Side-chain substitutions in a minibinder against a bacterial YbgC/FadM family acyl-CoA thioesterase

The starting design was an 86-residue minibinder that laid its first strand along a strand of the target, a bacterial YbgC/FadM family acyl-CoA thioesterase, and rested its second helix on the adjoining surface. All structures and effects on binding described here were computed, and none was measured.

Target sequence: MTHKTEVDIYYEDTDCGGVVYYANYLRFFERARTRMLIDLGVDPAFWQKQGVVFAVYRAEVDYKAPAVYGDRLEIETSISDVKPTRLTFNYIIRVGGRVINTGLTKMACVGPEMKPRRIPEEIEEKLGKQDG

Starting binder sequence: GKYGKRLRLEELNFEEEPDEITLVVSIEDVDTGKKYEGEYTISLEDIKKRIKEDGKPVEKYNRLSLVTYLATEILVEAAKKFEKLS

Predicted starting complex, target first:
């Protein structure tokens, strides 16, 4: 199951030399996974009001080539390693078809006060029934 | 040139109800092996204070959004420090 979205790079995303700050790729990952979840019928804002969120507890990013002002990032997102309380999002970012960045975020399903909890069955079904 | 970098971030002990959040961050230049690694601890009260000082409505942030706010800011700071190591 994969999901695609695009991000346009503006000056505000870059340093004075026009190169995207390393940390901004994590913000791009967040946008991509949020869009994917919404398209799967798992609205993060709705579930947050119910006291259920996926919190990032580990992230890894490999920076292969820079993105610059004016680039359009194509972000491919997928879900793997689905467990009762955890799952992993994977990301591949391309510019003009070339891979420039890859990463993953390991997520824990948590309830109020950041206490771990089981992924709601409704969410599990939507993640499994709308693969790709 | 050389661009291969690897970043890792991990939150410790999120399962407890701590008043503080601890994050471990590392950034590695995969070509040279140069590495930055840092551990950051900050209280939820200090995160709330930062949000209030930024003029944002702190009452609209629950614990999870406060932790997310911190993680984002720490990653920005860690990336800046890593870039200065060159």
């Amino acid at each position: 199951m994969t999901h695609k979205t695009e991000v346009d790079i503006y000056y505000e995303d870059t340093d004075c030399g026009g190169v995207v700050y390393y940390a901004n790729y994590l913000r791009f990952f967040e946008r991509a996974r949020t869009r994917m979840l919404i398209d799967l019928g798992v609205d993060p804002a709705f579930w947050q009001k119910q006291g259920v969120v996926f919190a990032v507890y580990r992230a890894e990013v490999d920076y292969k080539a820079p993105a610059v002002y004016g680039d359009r990032l194509e972000i491919e997102t997928s879900i793997s390693d689905v467990k009762p309380t955890r799952l992993t999002f994977n990301y591949i970012i391309r510019v003009g078809g070339r891979v420039i960045n890859t990463g993953l975020t390991k997520m824990a399903c948590v309830g109020p006060e950041m206490k771990p909890r089981r992924i709601p069955e409704e969410i599990e079904e939507k993640l499994g029934k709308q693969d790709g | 040139g050389k661009y291969g970098k690897r970043l890792r971030l991990e939150e410790l002990n999120f399962e407890e109800e701590p008043d503080e959040i601890t994050l471990v961050v590392s950034i590695e230049d995969v070509d040279t092996g140069k590495k930055y690694e840092g551990e950051y601890t900050i209280s939820l009260e200090d995160i709330k204070k930062r949000i209030k000082e930024d003029g944002k409505p702190v009452e609209k942030y629950n614990r999870l959004s406060l932790v997310t706010y911190l993680a984002t800011e720490i990653l920005v700071e860690a990336a800046k420090k890593f870039e200065k190591l060159s």

Binder residues K5, L7, L9 and E11 made backbone hydrogen bonds to target Y63, V61, A59 and Y57, respectively, while the intervening R6, R8 and E10 formed salt bridges with target D62, E60 and R58. The helix reached from target M114 to Y22. Each step was compared with the parent sequence, meaning the best design up to that point.

Step 1. With L9H+E11M, the binder was predicted to hold the target less firmly. Both original residues had paired with the target's strand, and the variant could not be placed reliably. Backbone bonds require no particular side chain, so the cause was unclear. The parent sequence stayed.

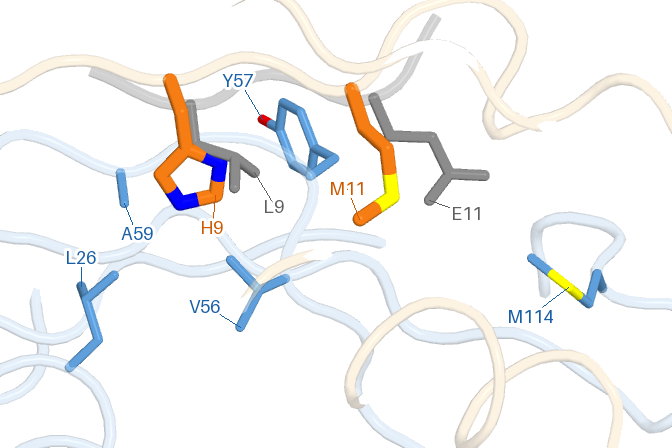
L9H+E11M near target Y57 and A59, with old side chains in gray, new ones in orange and target residues in blue. The close-ups each come from a single predicted structure, whose polar contacts are dashed; the text goes by what most predictions agree on, which may be fewer bonds.

Step 2. For L7F+R63S, predicted binding was greatly weakened relative to the parent sequence. Binder L7 had rested against target V61, and binder R63 against target M114. Strand and helix were thus altered together, and without a dependable model of the complex neither could be blamed alone.

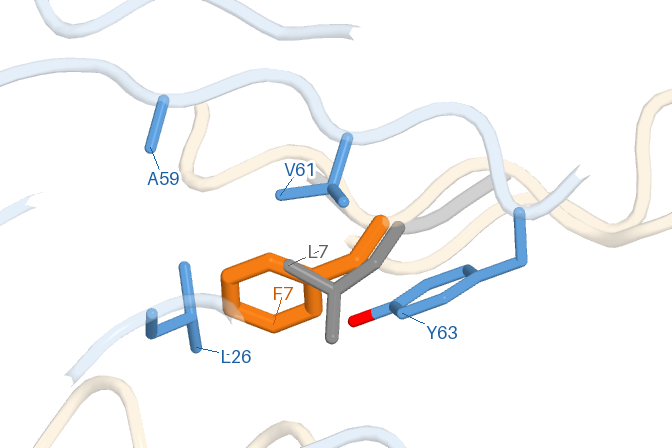
L7F beside target A59, V61 and Y63.

Step 3. Introduced into the binder, L7R+E11K compromised the computed affinity. It put two positive side chains on the pairing strand. Repulsion from target R58 was conceivable, but the variant's position was too uncertain to tell.

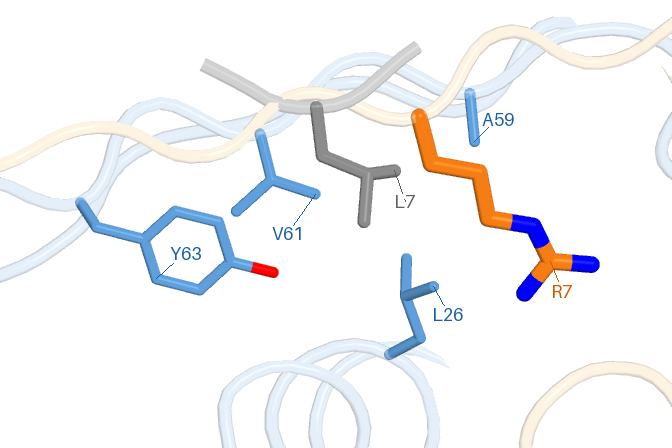
L7R near target V61 and Y63, with the variant overlaid on the earlier pose.

Step 4. Variant K5Q+E10L showed a predicted loss in affinity. Glutamine removed a charge opposite target Y63, and leucine could not reproduce the salt bridge to target R58. That bridge may have mattered, although no trustworthy arrangement emerged to support the idea.

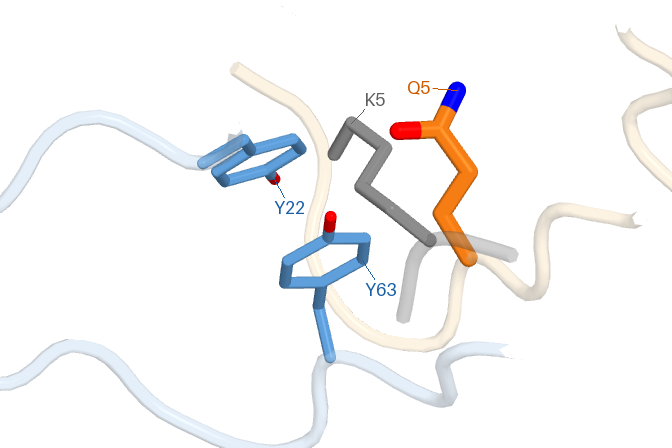
K5Q beside target Y22 and Y63.

Step 5. With L7E, the binder was expected to hold the target about as firmly. It sat differently, and the glutamate had no lasting partner where leucine had met target V61. Leucine therefore seemed dispensable when another pose was available. The substitution was not kept.

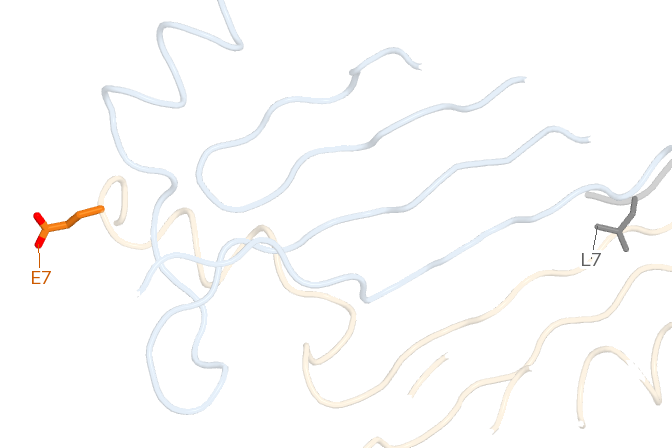
L7E, with the old binder overlaid on the new pose and no target residue close enough to draw.

Step 6. For R63F, modelled binding was weaker than that of the parent sequence. A rigid ring replaced the flexible, charged side chain beside target M114. Although phenylalanine often suits methionine, the complex had no well-defined geometry, leaving the loss unexplained.

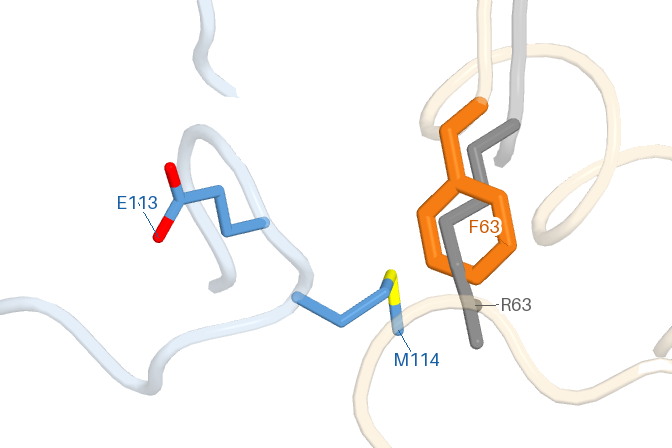
R63F near target E113 and M114.

Step 7. Introducing E17D+R63D roughly conserved the predicted affinity. The shorter aspartates gave up contact with target K115 and M114, while binder L9 gained target Y57 and binder K80 approached the similarly charged target R27. Arginine was apparently not essential at binder position 63, but the parent sequence was retained.

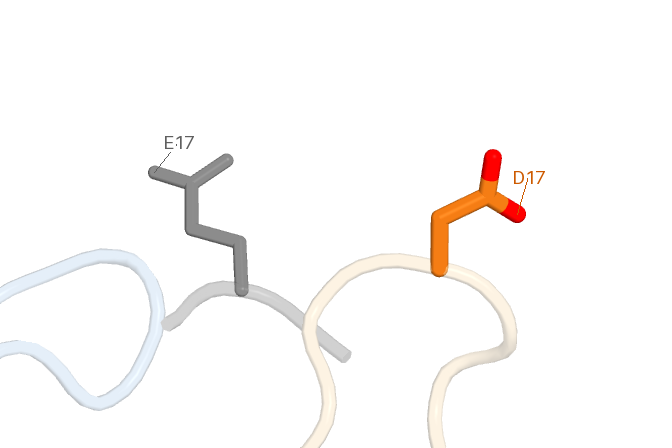
E17D, with the old binder overlaid on the new pose and no target residue within drawing range.

Step 8. Variant L7I+L9N lost computed affinity. Isoleucine changed the branching opposite target V61, and asparagine introduced polarity opposite target A59. Asparagine's low strand propensity may have contributed, but the binder could not be located with confidence.

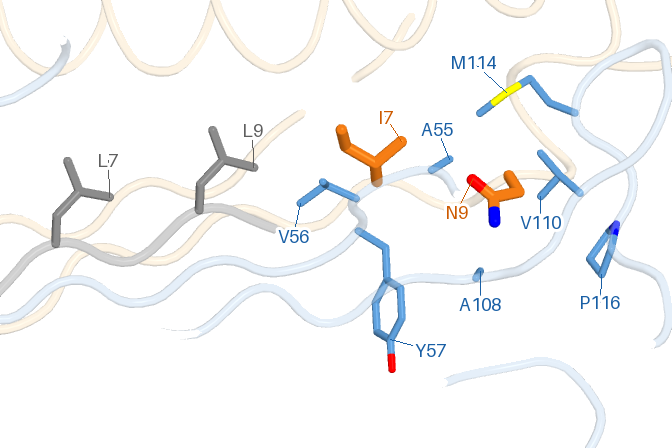
L7I+L9N overlaid on the earlier pose, with target Y57, V110 and M114.

Step 9. With P18F+A79V, the binder was predicted to hold the target more firmly. Valine kept alanine's contact with target Y22 and also reached A23, plausibly filling more of this nonpolar patch. Binder loop position 18 had no persistent contact before or after, though an indirect contribution remained possible. Both substitutions entered the parent sequence.

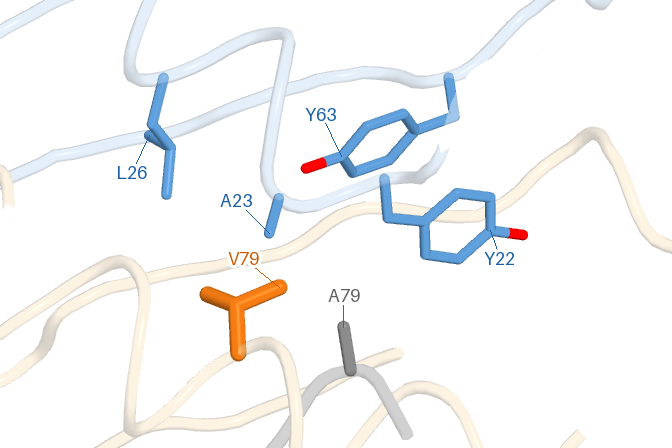
A79V against target Y22, A23 and L26.

Step 10. For K2M+E11V, predicted binding was greatly improved. Binder M2 preserved a backbone hydrogen bond to target Y22 and added packing against it. Binder E11 had no stable contact in the current parent sequence, whereas valine, which favors strands, paired with the backbone of target Y57 and lay against that residue. Binder K60 and N62 also engaged target Q48, while several contacts lapsed, including binder R6's salt bridge to target D62. Nonpolar anchoring at both ends of the strand probably helped, though neither substitution was isolated. Both were carried forward.

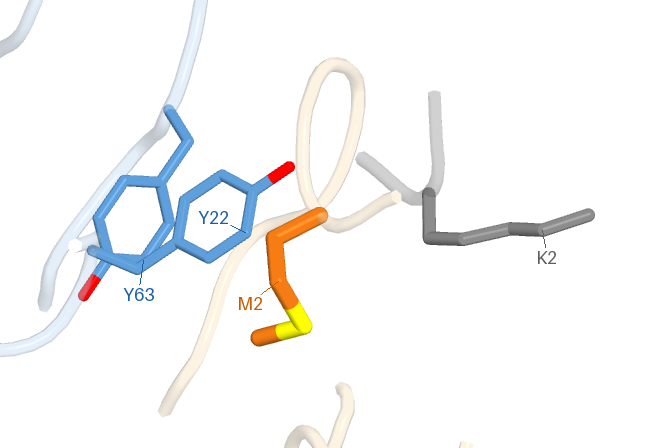
K2M near target Y22 and Y63, with the old binder overlaid on the new pose.

Step 11. Introduced alone, T72D improved the modelled affinity. On the binder's helix, threonine's hydrogen bond to target R33 became a salt bridge. The aspartate also lay against target E30, but attraction to arginine apparently outweighed any repulsion. D72 joined the parent sequence.

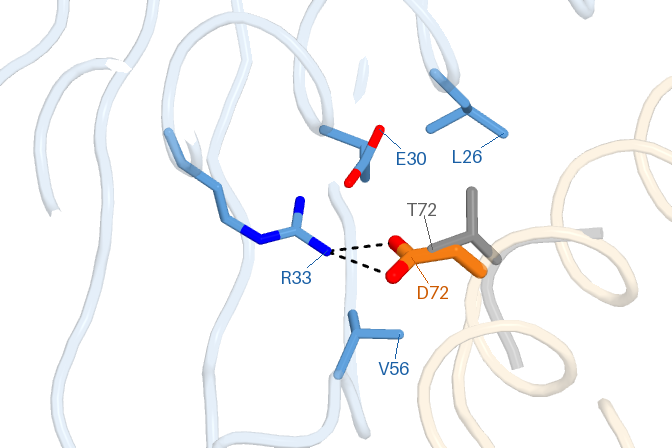
T72D beside target E30 and R33.

Step 12. Variant L64E+E83A showed essentially no change in predicted affinity. Binder L64 had nestled among target G51, V53, G111 and M114. Glutamate retained V53 and M114, added P112 and hydrogen-bonded to the E113 backbone, perhaps compensating for the lost packing. Binder A83 still touched target Y22, suggesting that this contact needed no charge. Neither substitution was adopted.

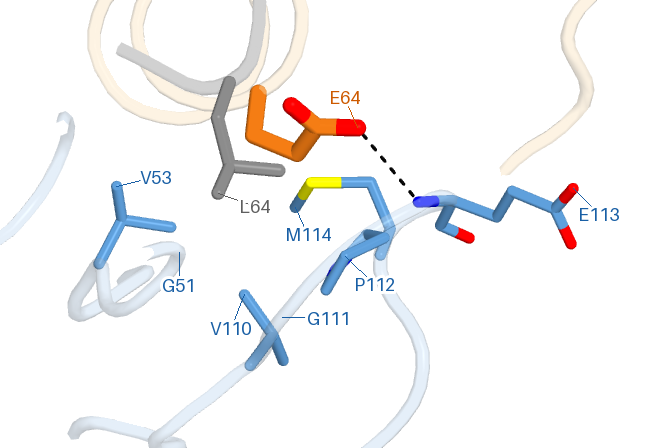
L64E among target V53, P112, E113 and M114.

Step 13. With L9R+L64I, the binder was expected to hold the target less firmly. Arginine kept the backbone bond to target A59 but lost the packing, while isoleucine exchanged target G51, V53 and G111 for A55. The binder shifted, regaining some strand contacts but losing others at target Y22 and Q48. One or both leucines probably helped to seat it.

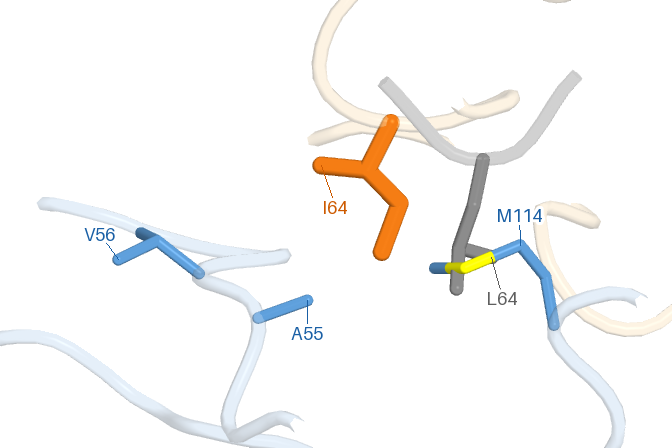
L64I near target A55, V56 and M114, with the old binder overlaid on the new pose.

Step 14. For T68Q+D72Y, computed binding was about level with the parent sequence, which stayed. Glutamine traded contact with target A55 for a hydrogen bond to the F54 backbone. Tyrosine gave up the salt bridge but spread over target L26, E30, R33 and V56 and bonded to the L26 backbone. These additions may have offset the missing charge pair.

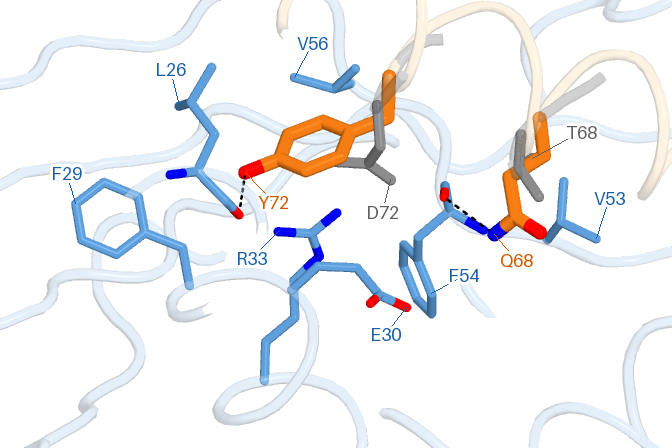
T68Q+D72Y with target L26, E30, R33, V53 and F54.

Step 15. Introducing S65D+K80Q reduced the predicted affinity. Aspartate kept serine's contacts with target Q48, and glutamine stayed against target A23 while removing a positive charge near R27. Binder N62 lost a backbone hydrogen bond to target Q48, but that also happened without penalty in steps 12 and 14, so the contacts did not explain the decline.

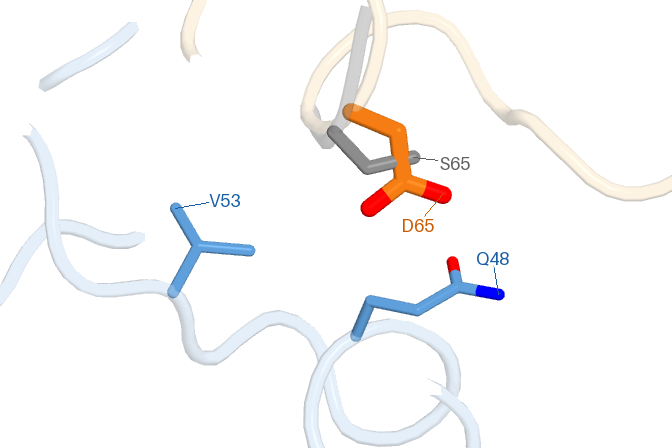
S65D beside target Q48 and V53.

Step 16. Variant K80R left the modelled affinity about the same and was not kept. Arginine lost lysine's contact with target A23 and remained a positive charge near target R27, suggesting that this packing contributed little.

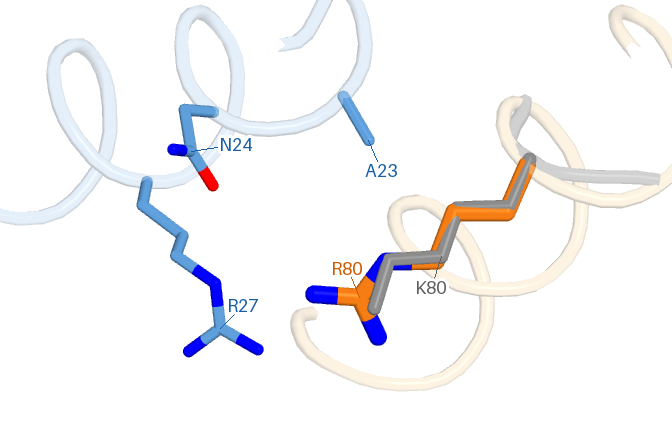
K80R near target A23, N24 and R27.

Step 17. With T68F+A71I, the binder was predicted to hold the target less firmly. Phenylalanine added target F54 to its neighbors V53 and A55, while isoleucine only grazed target A55, V56 and M114. Binder D72 now brought its charge close to that of target E30. The added bulk may have disturbed the seating of the helix, and the pair was discarded.

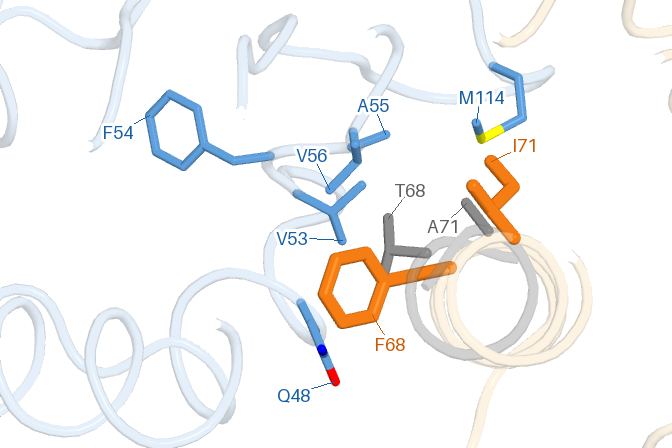
T68F+A71I near target V53, F54, A55 and V56.

The best design was that of step 11, carrying K2M+E11V+P18F+T72D+A79V. It was predicted to bind far better than the starting design, with a confidently modelled interface.

Final binder sequence: GMYGKRLRLEVLNFEEEFDEITLVVSIEDVDTGKKYEGEYTISLEDIKKRIKEDGKPVEKYNRLSLVTYLADEILVEAVKKFEKLS

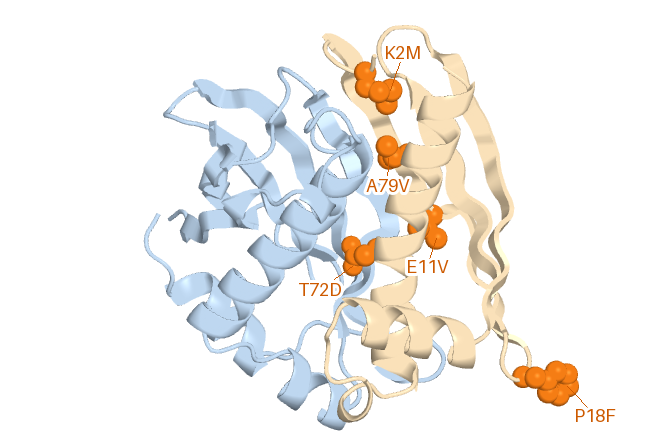
The final complex, with the target in pale blue, the binder in pale orange and side chains that differ from the start as orange spheres.

The predictions favored a binder strand paired with target Y57 through Y63, with nonpolar residues at either end: binder M2 on target Y22 and binder V11 on target Y57, a benefit seen only jointly. Along the binder's helix, they favored a modest hydrophobic side chain at 79 against target Y22, A23 and L26 (introduced alongside P18F), and aspartate at 72 facing target R33, although tyrosine was tolerated there with T68Q. Binder K60, N62 and S65 supplied hydrogen bonds to target Q48, and L64 covered target V53 and M114. The predictions argued against phenylalanine at binder position 63 and, on the evidence of paired substitutions only, against polar replacements for binder L9, loss of the acid at 10, and bulky hydrophobic residues at 68 and 71 together.